# An antibody Fv against a cyanobacterial putative acyltransferase

The target, a putative acyltransferase from Cyanobacteriota, or possibly one domain of it: MPDVIIRIAQIPTEFPAIAAIRKTVFQEEQAVDPLLEFDGKDETSDHLIAYLNHQAVGTARIRYLDQQTAKIERLAVLSVARGQGIGRKMMEKALEVVASYNISEVIIHAQVYIKPLYQTLEFIEVGDIFIEAGIPHIEMRKKLK

The starting antibody Fv: VH: QVQLQESGPGLVKPSETLSLTCTVSGFSLWGFLWHWVRQAPGKGLEWLGVIWLLDSTKYNTPFTSRLTISVDTSKNQFSLKLSSVTAADTAVYYCARSEDSALSHWGQGTLVTVSS VL: EIVLTQSPDFQSVTPKEKVTITCRASQSIGTNLHWYQQKPDQSPKLLIKHASTLESGIPSRFSGSGSGTDFTLTINSLEAEDAATYYCQQGLNLPVTFGQGTKLEIK

This is the structural model for those sequences.
Amino acid sequence: MPDVIIRIAQIPTEFPAIAAIRKTVFQEEQAVDPLLEFDGKDETSDHLIAYLNHQAVGTARIRYLDQQTAKIERLAVLSVARGQGIGRKMMEKALEVVASYNISEVIIHAQVYIKPLYQTLEFIEVGDIFIEAGIPHIEMRKKLK
Amino acid sequence: QVQLQESGPGLVKPSETLSLTCTVSGFSLWGFLWHWVRQAPGKGLEWLGVIWLLDSTKYNTPFTSRLTISVDTSKNQFSLKLSSVTAADTAVYYCARSEDSALSHWGQGTLVTVSS
Amino acid sequence: EIVLTQSPDFQSVTPKEKVTITCRASQSIGTNLHWYQQKPDQSPKLLIKHASTLESGIPSRFSGSGSGTDFTLTINSLEAEDAATYYCQQGLNLPVTFGQGTKLEIK
Repeated sequence: MPDVIIRIAQIPTEFPAIAAIRKTVFQEEQAVDPLLEFDGKDETSDHLIAYLNHQAVGTARIRYLDQQTAKIERLAVLSVARGQGIGRKMMEKALEVVASYNISEVIIHAQVYIKPLYQTLEFIEVGDIFIEAGIPHIEMRKKLK
Repeated sequence: QVQLQESGPGLVKPSETLSLTCTVSGFSLWGFLWHWVRQAPGKGLEWLGVIWLLDSTKYNTPFTSRLTISVDTSKNQFSLKLSSVTAADTAVYYCARSEDSALSHWGQGTLVTVSS
Repeated sequence: EIVLTQSPDFQSVTPKEKVTITCRASQSIGTNLHWYQQKPDQSPKLLIKHASTLESGIPSRFSGSGSGTDFTLTINSLEAEDAATYYCQQGLNLPVTFGQGTKLEIK
């Protein structure tokens, strides 16, 4: 049976594993330059890490914009681990984590073609489509109960 | 507040290795890019290279055979080694941190003179 | 490699006048252009990031504009302490590149 564990990462100890996943997915696969990929916000954020059979295969970053609002970003899953619902499970864990911190609203900037996934998690579109890095995006928000 | 300070010998003989260290205070090294930039007397800024994730590097093309940048996490330092120096390598050397592609924090700079 | 060309190389200016410095990129860099001030015997200081965002602690007489290939740094009502060399830097791709510099002197 595949064993999937998703939890808040221990920083700085687990950051090398998180950074390796982000390098593979964003820098190598998506050609995001490291100058832009590191925006200086990692040290003040929470990070999720996903293990599949004891190997780190996924990550997401939770950034707290104020006392009531969080942004989930930098969602990445290694290609070898895709198609197993790990991305969705990380989003579900992130929502659970921020709810435990008195967060009442969660923001994402979703690529338009993948917005149906976020709609199944009760995210709602806000505003107009915008271009970021040449790709159409839409802001989506979820209010937490 | 993040502070960066260069240290190392101010005089290096031709053909030898220039070795500098940047000490970072206030923050750990992870999650940022760490650069070396130099400036020959009366000249503009010349980017030498960068290290990120403790061991990923990119060097400016003219320096790829001579330049090494490395990290010592126990001392919160990153270092420059430039081999086979000539008088053309005389410059003020700066260390810098970048995030979001801008070099937001710079050391004071240290003059290195290459002379016999 | 992205080449940045500044204009002018040198300018002698009178206090309280408006000064404009330009930077042209060899290819489109979006808004990934940053401006630095360097006074004699000092390290460079970040003034403006991402073409138009003023860095904290920088006087409001400094402003930046532009996108794509053409960028402008403006100093409204120049002050004597603004005598310095100004550099642009592109942040789109490694390797990092700087413009050749623009030296401002006070007349």

The site on the target combines a hydrophobic patch (P34, L35, L36 and F38) with acidic loop residues (D33, D39, D42 and E43) and the helical residues F15, A19, K23 and Q27. Antibody residues are marked heavy-chain or light-chain, and numbering is sequential along each chain.

Every effect comes from comparing modelled interfaces, so structures and outcomes are both computed, not measured. Each mutant is made from, and compared with, the best design so far, called the parent.

## The CDR3 loops and the target's helices

What does heavy-chain S101T do in CDR-H3?

Predicted binding is far weaker. The serine rests against target L35, and their backbones share a hydrogen bond. With threonine, the antibody cannot be placed reliably, which suggests that this close approach leaves no room for an extra methyl group.

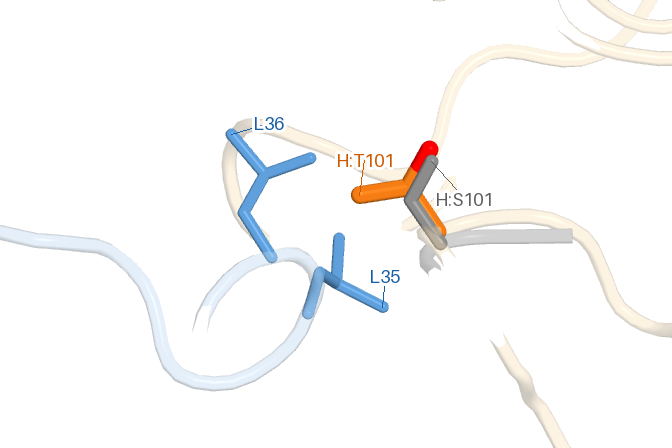
Heavy-chain S101T is laid onto the parent's pose near target L35 and L36, with the old side chain gray, the new one orange and the target's residues blue. Here and below, any dashes link polar atoms that lie close in one sampled model; only those that persist from model to model count as bonds in the text.

How do heavy-chain W30K and light-chain N93A fare together?

Predicted affinity decreases. The CDR-H1 tryptophan lies against target F15, which lysine only grazes, and heavy-chain E99 also loses its contacts with target D39 and G40. Light-chain position 93 stays at the fringe of target D33 and L35. Lost aromatic packing is a plausible cause, though neither mutation is tested alone.

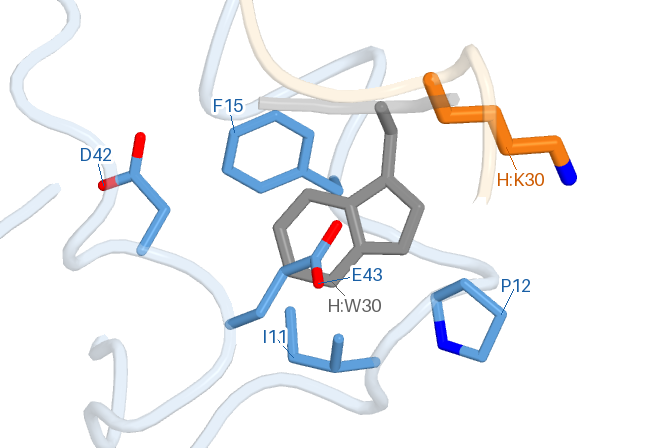
Heavy-chain W30K is shown with target F15, D42 and E43.

What happens with light-chain G91S in CDR-L3?

Computed binding goes down sharply. The glycine just brushes target L35 and L36, and the mutant has no dependable binding position. Even a small side chain may crowd this spot, or the loop may need glycine's backbone freedom.

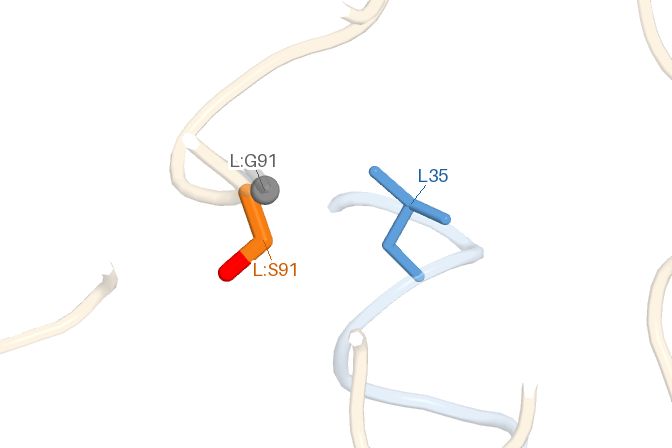
Light-chain G91S appears beside target L35.

How does heavy-chain S101V compare with the parent?

It is predicted to destabilize the complex greatly. The serine's close fit against target L35 gives way to an uncertain arrangement. Valine, like threonine, branches next to the backbone, so shape seems to matter more than polarity here.

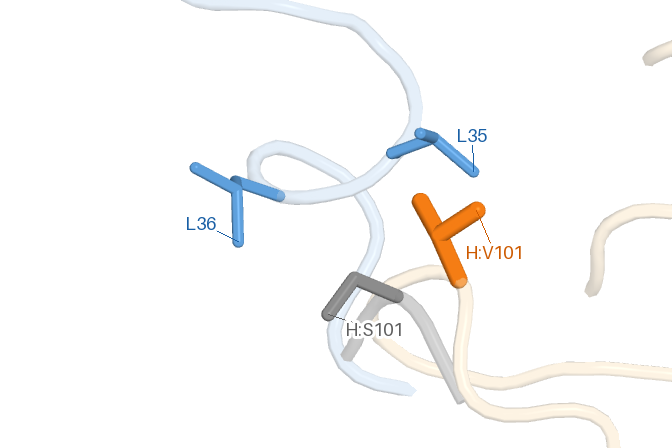
Heavy-chain S101V is overlaid on the parent's pose beside target L35 and L36.

What is the effect of light-chain G91L?

Predicted affinity decreases steeply. Leucine is a chemical match for nearby target L35 and L36, yet no convincing complex emerges. With serine also disfavored, the likely issue is space or loop shape.

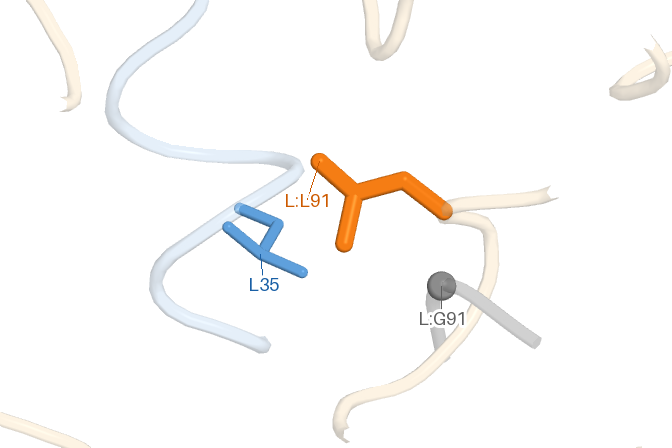
Light-chain G91L is drawn with target L35.

And light-chain L94W, further along the same loop?

Predicted binding is much weaker. The leucine nestles against target P34 and L35 while a backbone hydrogen bond links it to target D33. The mutant's placement is unreliable, perhaps because the bulky indole cannot fit without displacing that backbone.

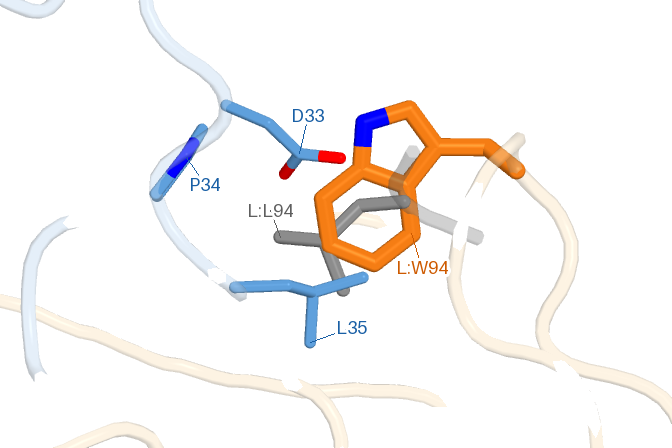
Light-chain L94W is shown with target D33, P34 and L35.

What comes of pairing heavy-chain S56N with light-chain G91F?

The pair is predicted to weaken binding greatly. In the parent, the CDR-H2 serine hydrogen-bonds to target K23; the mutant's contacts are too uncertain to read. Replacing light-chain G91 could be enough to explain this, so the asparagine's own effect is unknown.

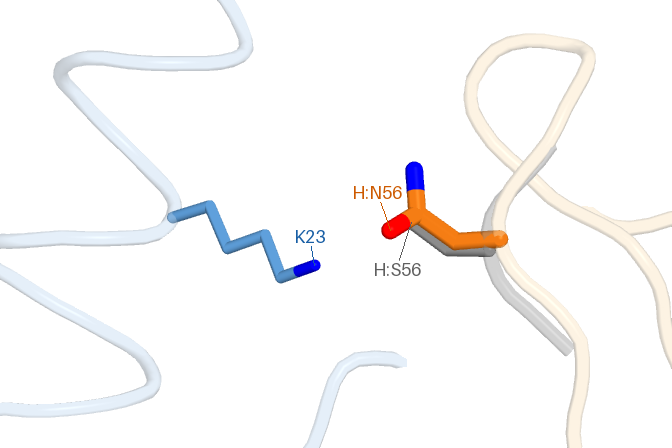
Heavy-chain S56N is laid onto the parent's pose next to target K23.

## Along the target's D33 to E43 stretch

What does heavy-chain F32Y do in CDR-H1?

Predicted binding is stronger, and this mutant becomes the parent. Phenylalanine only skims target G40 and E43, whereas tyrosine settles against both and hydrogen-bonds to E43. Its hydroxyl offers a donor to an acidic surface, which plausibly explains the gain.

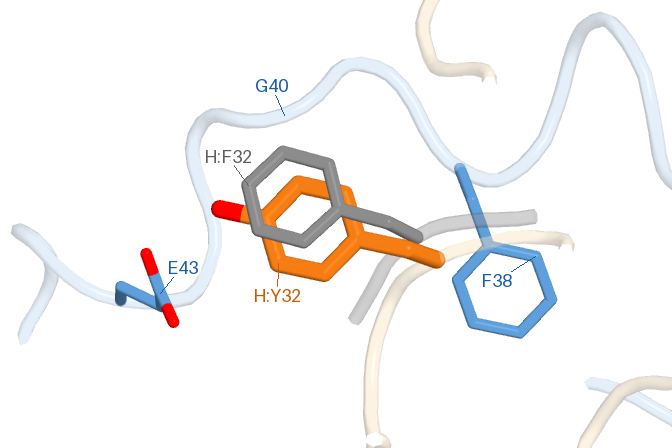
Heavy-chain F32Y appears with target F38, G40 and E43.

How does heavy-chain S101T fare alongside light-chain N93K?

Computed binding goes far down. The parent's serine contacts target L35 and L36, and its asparagine lightly meets target D33 and L35, but the mutant has no well-defined fit. This echoes the threonine mutation alone and says little about the lysine.

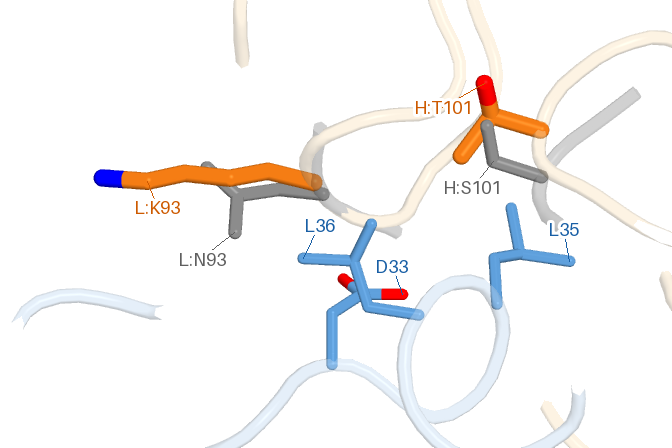
Heavy-chain S101T and light-chain N93K are shown with target D33, L35 and L36.

What about heavy-chain L33F with light-chain N93R?

Together they are predicted to destabilize the complex severely. The CDR-H1 leucine fits against target P34, L35 and F38, and the mutant cannot be positioned with confidence. A rigid ring may overfill that space, although the arginine near target D33 could also contribute.

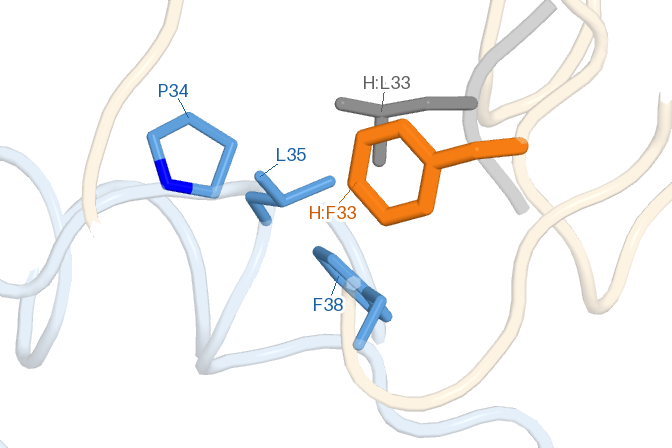
Heavy-chain L33F is drawn among target P34, L35 and F38.

What if heavy-chain S101G accompanies light-chain N93K?

Predicted affinity increases, and both mutations are carried forward. Glycine gives up serine's packing but keeps the backbone hydrogen bond to target L35. Lysine now lies against target D33, where opposite charges may help. Glycine clearly outdoes threonine with the same lysine present, but the gain over the parent cannot be assigned to either mutation.

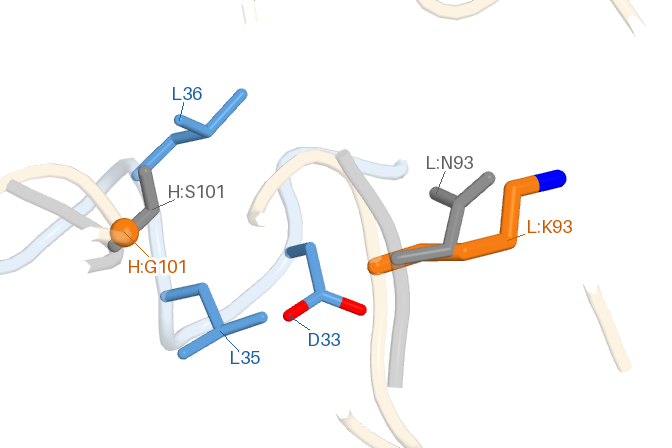
Heavy-chain S101G and light-chain N93K appear with target D33, L35 and L36.

## The rim of CDR-H2

What does heavy-chain L54E change?

Computed binding goes up, making this the new parent. Neither leucine nor glutamate keeps a steady contact with the target, so the contacts do not explain the gain.

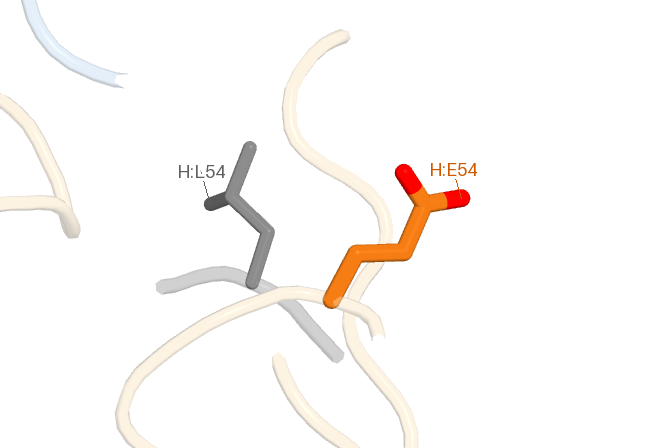
Heavy-chain L54E is shown with no target residue close enough to draw.

## CDR-H3 and the neighboring loops

How do heavy-chain D100F and light-chain G91W perform together?

Predicted binding is far weaker. The aspartate makes backbone hydrogen bonds with target L35 and F38 and rests against D39, while the mutant yields no trustworthy arrangement. Every other mutant lacking light-chain G91 also fares badly, so the phenylalanine cannot be judged separately.

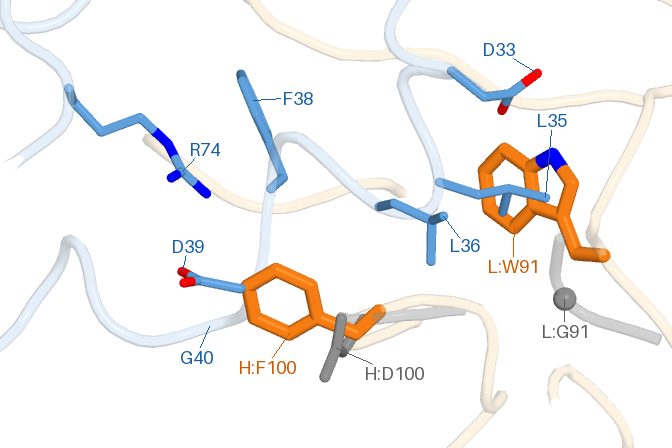
Heavy-chain D100F and light-chain G91W are overlaid on the parent's pose near target L35, L36, F38 and D39.

What follows from heavy-chain S98R, at the start of CDR-H3?

It is predicted to weaken binding drastically. Serine only just reaches target L35, and with arginine the complex becomes uncertain. A long, charged side chain is probably hard to accommodate beside the hydrophobic patch.

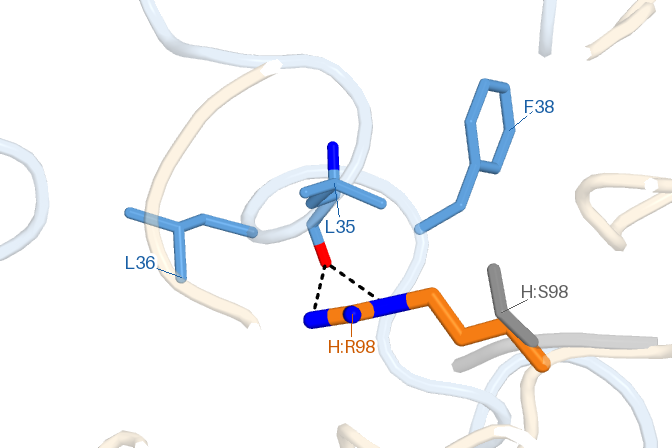
Heavy-chain S98R is drawn with target L35, L36 and F38.

What happens when heavy-chain Y32F restores the starting residue?

Predicted affinity is essentially unchanged, and the parent keeps its tyrosine. Phenylalanine loses the hydrogen bond to target E43 but this time stays packed against G40. That bond therefore seems less important in this parent than the earlier gain suggests.

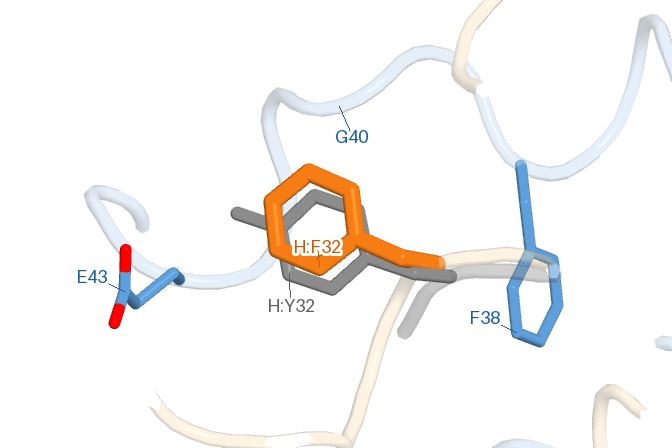
Heavy-chain Y32F is shown beside target F38, G40 and E43.

What does heavy-chain E99L do?

Computed binding goes down a long way. Glutamate lies along target D39 and G40, whereas leucine makes only glancing contact with them and F38. Elsewhere, heavy-chain W52 loses its hydrogen bond to target Q27, and heavy-chain L53 gains contact with target F38. Despite its acidic neighbors, the glutamate may help hold the interface in register.

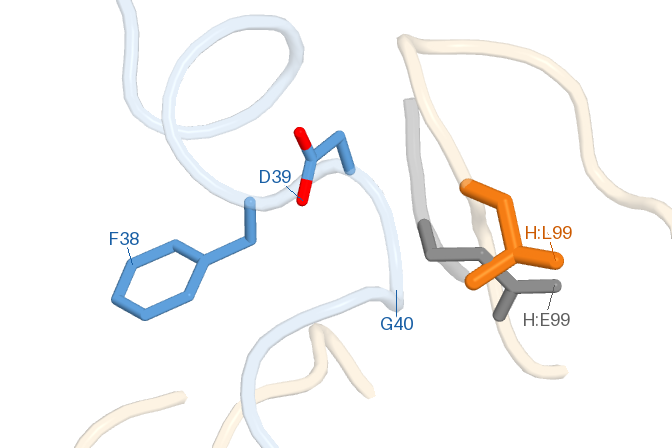
Heavy-chain E99L appears with target F38, D39 and G40.

How does heavy-chain L33M fare with light-chain N32I?

Predicted binding is weaker. Methionine keeps leucine's contacts with target P34, L35 and F38, and the CDR-L1 isoleucine meets target L36 more fully than asparagine does. These contacts explain neither the loss nor which mutation causes it.

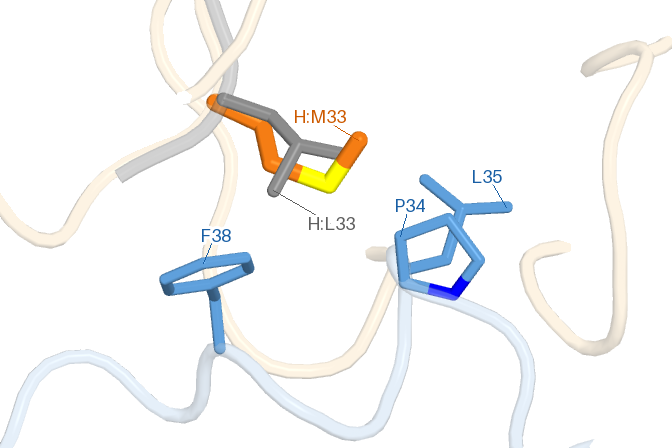
Heavy-chain L33M is drawn with target P34, L35 and F38.

## The whole interface

The best design carries heavy-chain F32Y, L54E and S101G with light-chain N93K. Its interface is modelled with confidence, and its predicted binding is far stronger than that of the starting antibody.

Its sequence: VH: QVQLQESGPGLVKPSETLSLTCTVSGFSLWGYLWHWVRQAPGKGLEWLGVIWLEDSTKYNTPFTSRLTISVDTSKNQFSLKLSSVTAADTAVYYCARSEDGALSHWGQGTLVTVSS VL: EIVLTQSPDFQSVTPKEKVTITCRASQSIGTNLHWYQQKPDQSPKLLIKHASTLESGIPSRFSGSGSGTDFTLTINSLEAEDAATYYCQQGLKLPVTFGQGTKLEIK

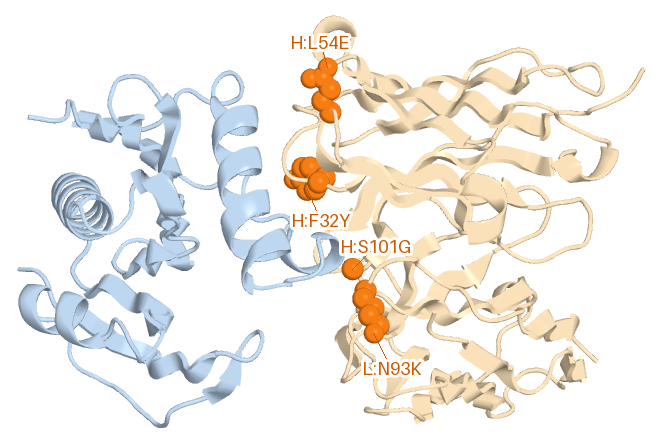
The final complex shows the target in pale blue and the antibody in pale orange, with side chains that differ from the start as orange spheres.

The predictions favor a closely fitted hydrophobic surface around target P34, L35 and F38, supplied by heavy-chain L33 and W52 and light-chain L94 and V96. Backbone hydrogen bonds secure it, linking heavy-chain D100 to target L35 and F38, heavy-chain G101 to target L35, and light-chain L94 to target D33. Small residues are preferred nearby: glycine at light-chain 91, glycine or serine at heavy-chain 101, and serine over arginine at heavy-chain 98.

Around this core, the favored design keeps aromatic heavy-chain W30 against target F15, heavy-chain F27 against target E43, and heavy-chain E99 along target D39 and G40. Heavy-chain L53 meets target A19 and K23, while heavy-chain W52 and S56 hydrogen-bond to target Q27 and K23, respectively. Tyrosine matches or beats phenylalanine at heavy-chain 32. Light-chain K93 beside target D33 is favored in combination with heavy-chain G101, and heavy-chain E54 is favored without any steady contact.

The predictions argue against branching at heavy-chain 101, replacing light-chain G91, swapping heavy-chain E99 for leucine, and crowding target L35 with bulkier side chains, even hydrophobic ones.